Designing a nanobody against an actinomycete sulfurtransferase

The target is a sulfurtransferase from Actinomycetes, or possibly one domain of it: MGADALERVAVVVDARAPERFRGEAEPVDPVAGHVPGAVNVDTARNLDNHGHFRGAAELRELYAGVGATEGADVAAYCGSGVTATHDILAMEVAGIHSALFASSWSGWVADPEHPVERG

The starting nanobody, numbered sequentially like the target: QVQLVETGGGLVQTGGSLRLSCKASGRTSRIYKMGWFRQAPGKERDFVAKISVYRGTTTYADSVKGRFTISRDNASNMVYLLMNNLKPEDTAVYYCAALHMFSSRPFSPDSASYWGQGTQVTVSS

Predicted structure:
């Protein structure tokens, strides 16, 4: 999905650890925080007690809780664009189509005019 | 999802001043640049000025530097263009435009995310 198509996205999912999302820790990039309006679903939340993906119904409920539902325009990102595919796969299991914001947090903060949210 | 509405256009004599206003409404939280373009009859739409929503950084076309001032009121989602020392060549339809924060393209007539309807500015000699 190209960057212009992301303009239509209603729900932006941040796949990183909550500490990075809130801006409490940022070991990689010069700016801490998240994309304004993003919601956080750490990839660990896709997994059950045994390290397997949760079932489709469980994942559907998890993502619906943050507004990511079938038919919604959803994108996911992480630090550098690799780990976000875990959330995208989980959403596919749940019947939710989503796209990768490949440049992710690193790409976002490379432009100093991009806004940042914390908390 | 975002609507832009311009006001403040009109007829003015050479050397005069006008202030254009642009009200943004709807899902404005994802806009990170706003600004103005203008289109004279028979010409392409040209850049006039832009302002960064987050940092307030302003940029102007060379033809308007020193005469025009862009500003923004974050509380009201208003962007203004104060046009001083107007000249006949400033005559055009002025369009408010905004860029979505996910856009990777420059702020240009081909890549702005949202447009207003335009307001006519006519500078008489």
């Amino acid at each position: 999905m190209g960057a212009d198509a992301l303009e239509r996205v209603a729900v932006v999912v941040d796949a990183r650890a909550p500490e990075r999302f809130r801006g409490e820790a940022e070991p990689v990039d010069p700016v801490a925080g998240h994309v304004p309006g993003a919601v956080n679903v750490d990839t660990a939340r896709n997994l059950d007690n045994h390290g397997h993906f949760r079932g489709a119904a469980e994942l559907r409920e998890l993502y619906a809780g943050v507004g990511a539902t079938e038919g919604a325009d959803v994108a996911a990102y992480c630090g550098s664009g690799v780990t976000a595919t875990h959330d995208i796969l989980a959403m596919e299991v749940a019947g939710i189509h989503s796209a990768l914001f490949a440049s992710s947090w690193s790409g976002w903060v490379a432009d100093p005019e991009h806004p940042v949210e914390r908390g | 999802q975002v609507q832009l509405v311009e006001t403040g256009g009109g007829l003015v004599q050479t050397g005069g001043s006008l202030r254009l206003s642009c009200k943004a409404s709807g899902r404005t939280s994802r806009i990170y640049k706003m600004g103005w373009f203008r289109q004279a009859p028979g010409k392409e739409r040209d850049f006039v000025a832009k302002i960064s929503v987050y940092r307030g950084t302003t940029t102007y076309a060379d033809s308007v530097k020193g005469r025009f001032t862009i500003s923004r009121d974050n509380a009201s989602n208003m962007v203004y263009l104060l046009m001083n020392n107007l000249k006949p060549e400033d005559t055009a339809v002025y369009y408010c435009a905004a860029l979505h924060m996910f856009s990777s393209r420059p702020f240009s007539p081909d890549s702005a995310s949202y447009w207003g309807q335009g307001t006519q500015v006519t500078v008489s000699s």

All structures and binding effects described here are computed, not measured.

The first variant combines p.Ser29Lys, p.His100Asn and p.Ser104Arg, and the modelled interface improves greatly. The starting nanobody has no reliable placement on the target, but this one does. In CDR1, Lys29 forms a salt bridge with target Glu117. In CDR3, Asn100 lies against target Glu7 and hydrogen-bonds to its backbone, while Arg104 rests on target Ala3. Added positive charge plausibly suits this acidic surface, though no single mutation can take the credit. This becomes the parent sequence, the baseline for comparison.

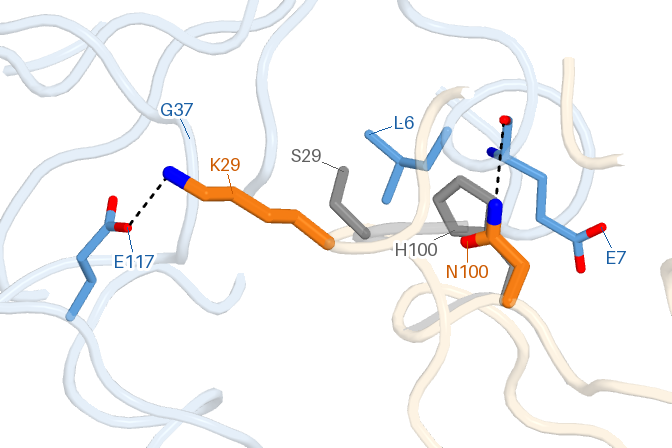
Binder mutations p.His100Asn and p.Ser29Lys with target Leu6, Glu7, Gly37 and Glu117; old side chains are gray, new ones orange and target residues blue. These views use one predicted model apiece and draw its polar contacts as dashes; the discussion ignores those that don't recur across predictions.

With p.Arg55Ser, p.Thr57Gln and p.Phe102Met, the nanobody is predicted to bind far worse. In the parent's CDR2, Arg55 hydrogen-bonds to the backbone of target Pro112, and Thr57 to target Glu113. Phe102 in CDR3 nestles among the target's Leu6, Glu7, Val12, Val35, Phe101 and Trp108, a largely hydrophobic pocket. The variant has no dependable pose, perhaps because serine lacks arginine's reach and methionine lacks a flat ring.

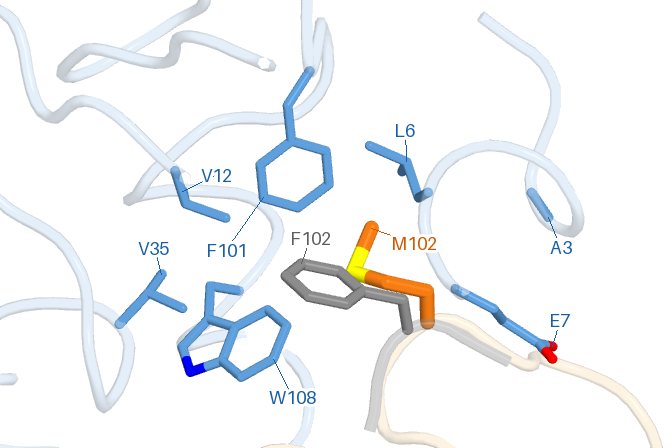
Binder mutation p.Phe102Met, overlaid on the parent's pose, with target Leu6, Val12, Val35, Phe101 and Trp108.

Pairing p.Tyr32Ser with p.Met101Ile is predicted to diminish binding sharply. The parent's Tyr32, in CDR1, leans on target His114 and Pro115, and its Met101, in CDR3, on target Pro36 and Trp108. The variant cannot be placed with confidence. Serine may be too small to cover the same surface, although the branched isoleucine could also contribute.

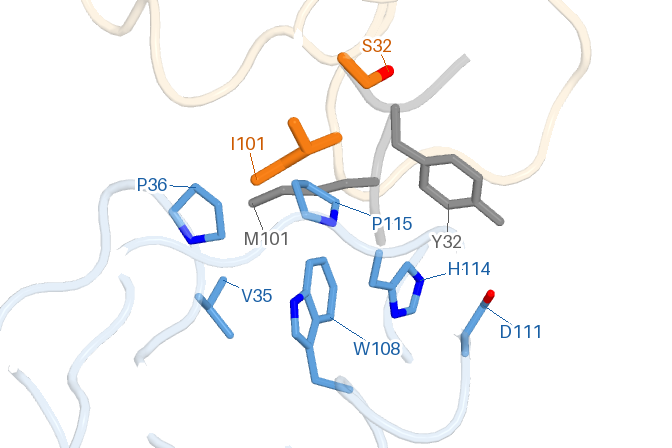
Binder mutations p.Met101Ile and p.Tyr32Ser with target Pro36, Trp108, His114 and Pro115.

A variant carrying p.Arg27Tyr, p.Arg55Glu and p.Arg104Lys underperforms badly in silico. Arg27 in the parent's CDR1 hydrogen-bonds to the backbone of target Val9 and Ala10, Arg55 lies along target Pro112 and Glu113, and Arg104 touches target Ala3. With these arginines gone, no convincing complex forms. Glu55 would put a negative charge beside target Glu113, one possible cause among several.

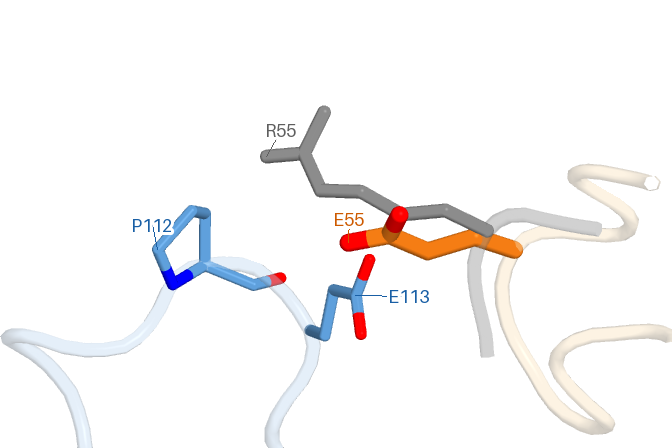
Binder mutation p.Arg55Glu with target Pro112 and Glu113.

Under p.Arg30Tyr, p.Arg55His and p.Phe102Thr, the modelled interface deteriorates, and the nanobody sits differently. Arg30 in the parent's CDR1 hydrogen-bonds to the backbone of target Val9 and Ala10, whereas Tyr30 finds no lasting partner. His55 moves to target Phe21 and Asn40, bonding to the latter's backbone. Thr102 lies outside the pocket, against target Ala10. These new contacts apparently fail to make up for the old ones.

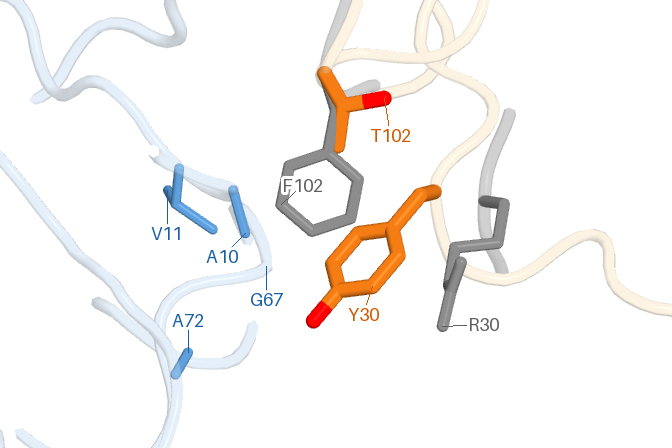
Binder mutations p.Phe102Thr and p.Arg30Tyr, with the parent overlaid on the variant's pose, near target Ala10, Val11, Gly67 and Ala72.

The combination of p.Arg27Leu and p.Phe102Arg is predicted to bind much worse, with no settled pose. Leucine's side chain cannot replace the hydrogen bonds from Arg27 to the target backbone, and a charged arginine is probably a poor match for the greasy pocket around binder Phe102.

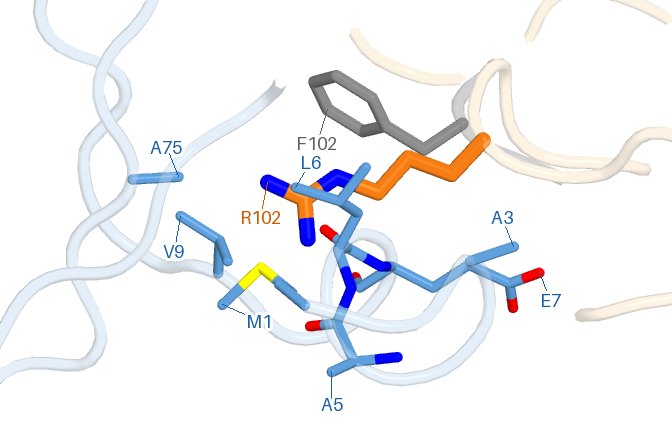
Binder mutation p.Phe102Arg, overlaid on the parent's pose, with target Ala3, Leu6, Glu7 and Val9.

Introducing p.Tyr32Thr, p.Thr57Asn and p.Phe102Leu makes the modelled interface deteriorate steeply, and the placement becomes unreliable. The binder gives up the ring that meets target His114 and Pro115, the hydroxyl that bonds to target Glu113, and the ring in the pocket. Leucine keeps position 102 hydrophobic, but that is not enough in this combination.

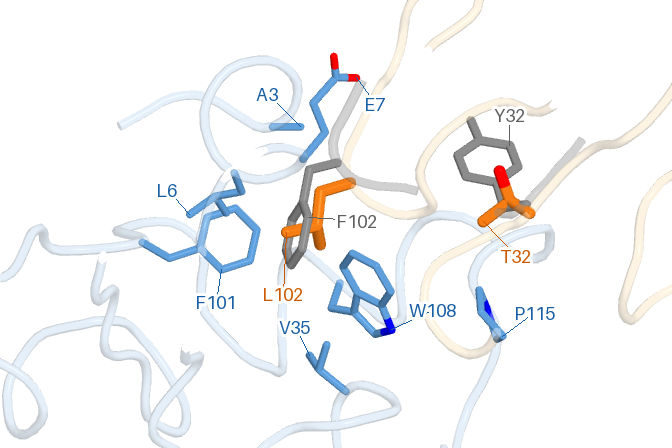
Binder mutations p.Phe102Leu and p.Tyr32Thr with target Leu6, Val35, Phe101, Trp108 and Pro115.

On its own, p.Phe102Ile is predicted to diminish binding drastically. This one change is enough to lose the pose. Isoleucine is hydrophobic too, so the pocket lined by target Phe101 and Trp108 seems to need the shape of a flat aromatic ring. The same loss could account for the earlier variants that replace binder Phe102.

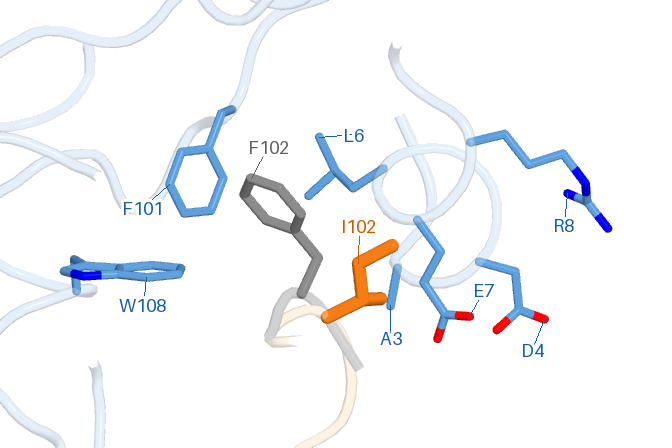
Binder mutation p.Phe102Ile, overlaid on the parent's pose, with target Leu6, Glu7, Phe101 and Trp108.

The CDR2 pair p.Ser52Gly and p.Tyr54Ala is predicted to boost binding. Ser52 had hydrogen-bonded to target Glu113, which Gly52 only grazes. Tyr54 had stretched along target Glu113 to Val116, while Ala54 meets just Glu113. Elsewhere, however, binder Tyr32 gains a hydrogen bond to target Asp111, and binder Lys29 settles against target Pro36 and Glu117. Trimming CDR2 may let CDR1 seat more snugly. Both mutations join the parent sequence.

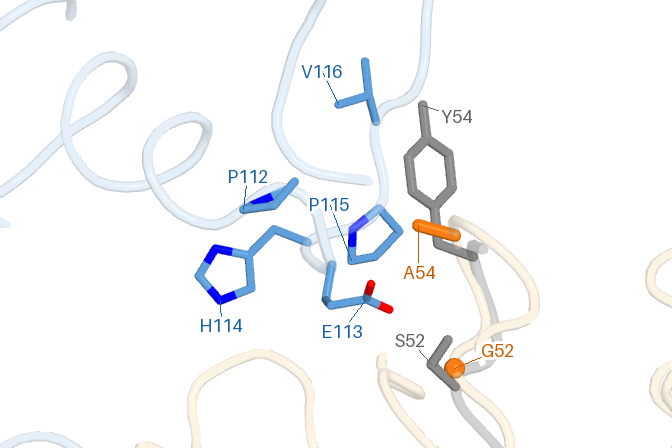
Binder mutations p.Tyr54Ala and p.Ser52Gly with the target stretch from Pro112 to Val116.

With p.Arg27Gly and p.Arg30Ile, the design falls far behind its parent in silico and has no trustworthy pose. In this parent, Arg27 bonds to the backbone of target Ala10, and Arg30 to that of Val9 and Ala10. Arginine is a good donor to exposed backbone carbonyls, and neither replacement has a side chain that can do the job.

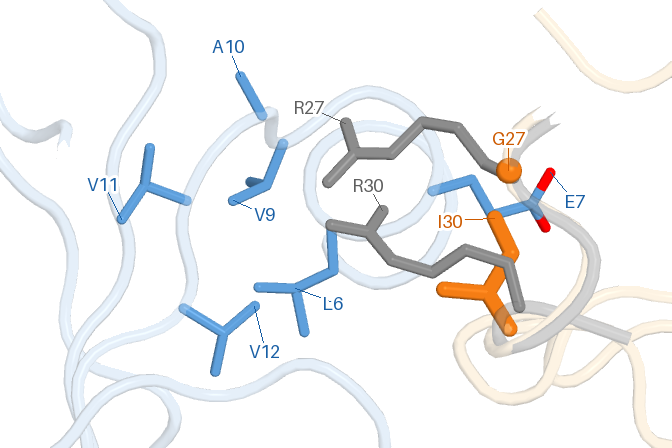
Binder mutation p.Arg30Ile, overlaid on the parent's pose, with target Val9, Ala10, Val11 and Val12.

Together, p.Arg27Glu, p.Phe102Trp and p.Ser103Arg are predicted to weaken binding severely, leaving the placement uncertain. They reverse the binder's charge beside target Ala10, enlarge the pocket ring and remove the CDR3 serine that hydrogen-bonds to target Glu7. Tryptophan may be too large for the pocket, but the other mutations cloud that reading.

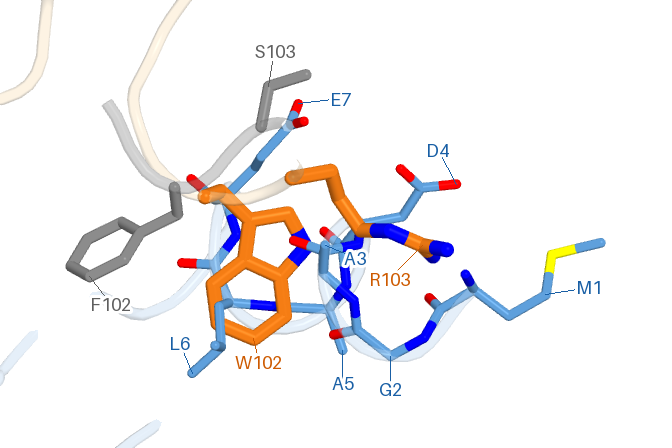
Binder mutations p.Phe102Trp and p.Ser103Arg, overlaid on the parent's pose, with the target stretch from Met1 to Glu7.

For p.Lys29Ser, p.Ala54Tyr and p.Arg105Lys, the modelled interface is far poorer. Ser29 loses the salt bridge to target Glu117, and Lys105 in CDR3 only brushes target Asp4 and Glu7, with which Arg105 formed salt bridges. The restored Tyr54 again covers target Glu113 to Pro115. Binder Lys33 and Met101 also gain contacts along that loop, but binder Arg27, Met101 and Phe102 slip from target Ala10, Val35 and Glu7, respectively. Extra contact on one side seems not to repay a looser hold on the other.

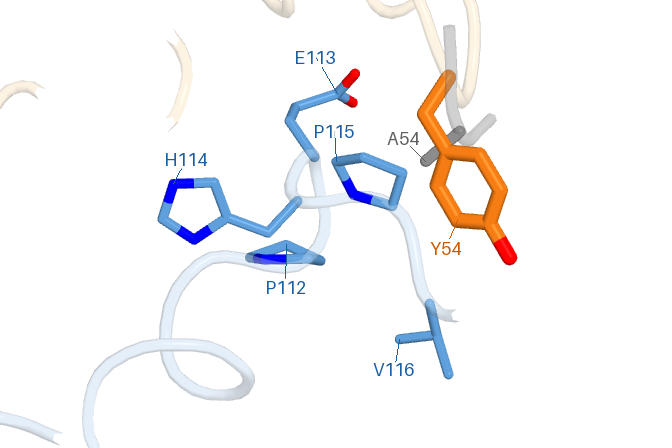
Binder mutation p.Ala54Tyr with the target stretch from Pro112 to Val116.

The variant with p.Arg30Ile, p.Gly52His and p.Ser113Lys is predicted to bind far worse, and its pose is unresolved. The parent's Gly52 and, in CDR3, Ser113 make only glancing contact with target Glu113 and Glu7, respectively. Larger residues could crowd those spots, though losing the bonds from binder Arg30 to the target backbone may be explanation enough.

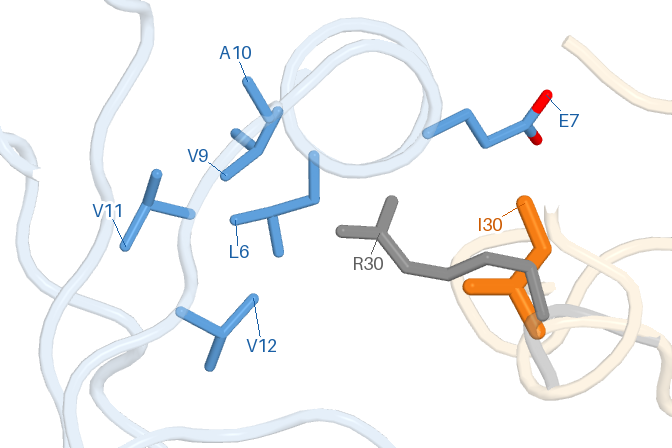
Binder mutation p.Arg30Ile, overlaid on the parent's pose, with target Glu7, Val9, Ala10 and Val12.

Combining p.Arg27Lys, p.Tyr32Phe and p.Ala54Leu gives a design that underperforms heavily in silico, with no firm placement. Lysine keeps the charge near target Ala10 but lacks arginine's broad hydrogen-bonding head. Phenylalanine drops the hydroxyl that bonds to target Asp111, and leucine adds bulk beside target Glu113. Which matters most is unclear.

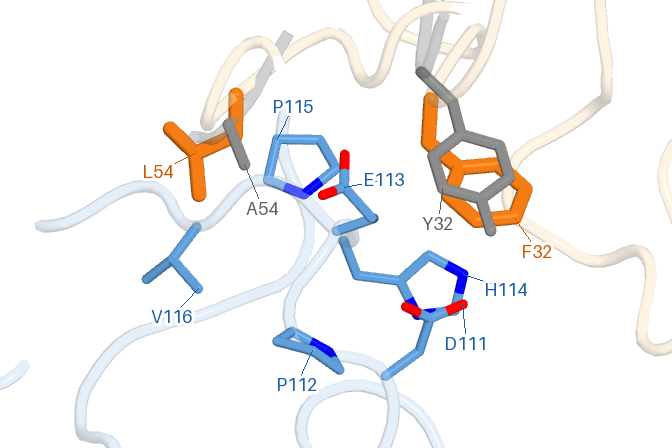
Binder mutations p.Tyr32Phe and p.Ala54Leu with the target stretch from Asp111 to Val116.

With p.Arg30Leu and p.Tyr32Leu, predicted binding drops markedly. Leu30 no longer engages target Val9 and Ala10, and Leu32 keeps contact with target His114 but not the bond to Asp111. Binder Ala54 picks up target Pro115, while binder Arg105 loses its salt bridge to target Asp4. The leucines probably leave CDR1 short of polar anchors.

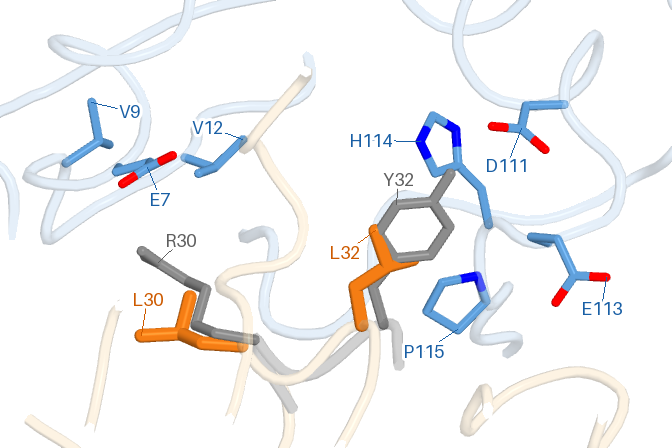
Binder mutations p.Tyr32Leu and p.Arg30Leu with target Val9, Asp111, Glu113 and His114.

The trio p.Lys29Asn, p.Tyr32Arg and p.Met101Ile leaves predicted binding about the same. Asn29 keeps contact with target Pro36 but loses Glu117, and Arg32 trades target Asp111, Glu113 and His114 for Pro115. Ile101 holds on to target Pro36 and Trp108 while exchanging Val35 for Pro115. Binder Asn100 also loses its bond to target Glu7. The contacts do not explain the tie, but it suggests that neither the Glu117 salt bridge nor the Asp111 bond is indispensable. It also makes Ser32 the likelier problem in the earlier pairing with Ile101. The parent sequence is retained.

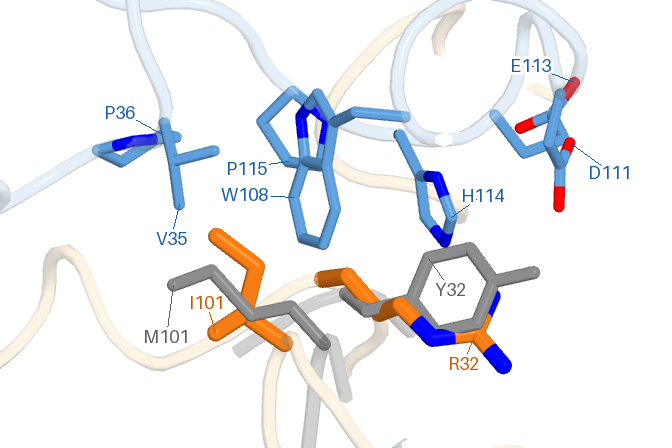
Binder mutations p.Met101Ile and p.Tyr32Arg with target Pro36, Trp108, Asp111 and Pro115.

The single CDR3 mutation p.Tyr114Trp outperforms the parent in silico. Neither ring makes persistent contact with the target, and binder Met101 even loses touch with target Val35, so the contacts do not explain the gain. The larger ring might support the nanobody's own loop. Trp114 is carried into the parent sequence.

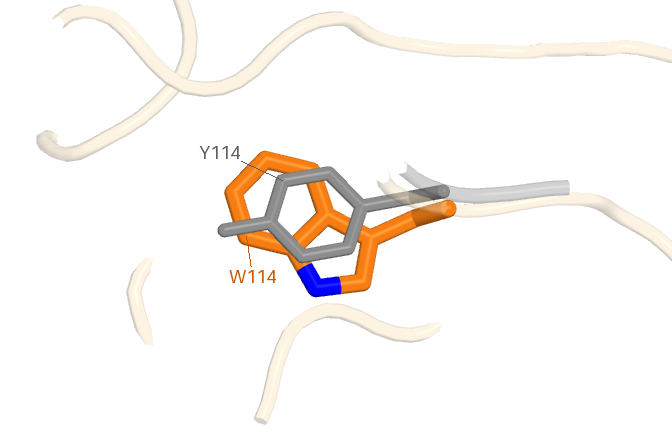
Binder mutation p.Tyr114Trp, with no target residue close enough to be drawn.

With p.Arg27Ile and p.Arg30Leu, the modelled interface deteriorates sharply and no reliable pose remains. Hydrophobic side chains might look like a match for target Val9 and Ala10, but the arginines bond to the backbone there, which these replacements cannot do.

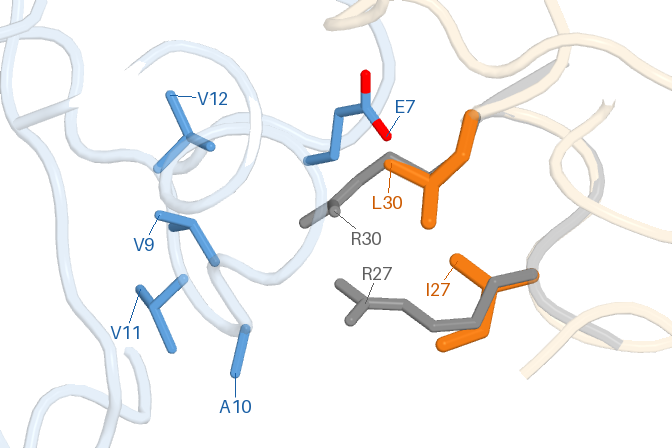
Binder mutations p.Arg30Leu and p.Arg27Ile, overlaid on the parent's pose, with target Val9, Ala10, Val11 and Val12.

The best design overall carries p.Ser29Lys, p.Ser52Gly, p.Tyr54Ala, p.His100Asn, p.Ser104Arg and p.Tyr114Trp. It is predicted to bind far better than the start, though confidence in its interface is only moderate.

Its sequence is: QVQLVETGGGLVQTGGSLRLSCKASGRTKRIYKMGWFRQAPGKERDFVAKIGVARGTTTYADSVKGRFTISRDNASNMVYLLMNNLKPEDTAVYYCAALNMFSRRPFSPDSASWWGQGTQVTVSS

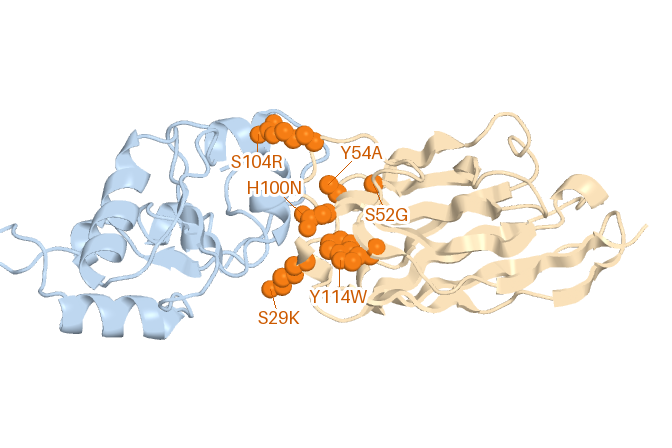
The final complex, with the target pale blue, the binder pale orange and side chains that differ from the start shown as orange spheres.

For this target, the predictions favor phenylalanine at binder position 102, filling the pocket around target Leu6, Val12, Val35, Phe101 and Trp108. They also favor arginines at binder positions 27 and 30, bonding to the target backbone at Val9 and Ala10. Every variant that replaces one of these residues fares worse, although only Phe102 is tested alone.

Around that core, the predictions favor polar and basic side chains facing the target's acidic first helix: binder Asn100 and Ser103 at Glu7, Arg104 at Ala3 and Arg105 at Asp4. Along the target's Pro112 and Glu113, they favor binder Arg55 and Thr57 as hydrogen-bonding partners, with small residues at 52 and 54. Binder Lys29, Tyr32 and Met101 complete the interface, and tolerate a joint change to asparagine, arginine and isoleucine. Tryptophan is preferred at binder position 114, for reasons unknown. The changes to avoid, on this computed evidence, are replacing the pocket ring, giving up the backbone-binding arginines, shrinking binder residue 32 and adding bulk or negative charge beside target Glu113.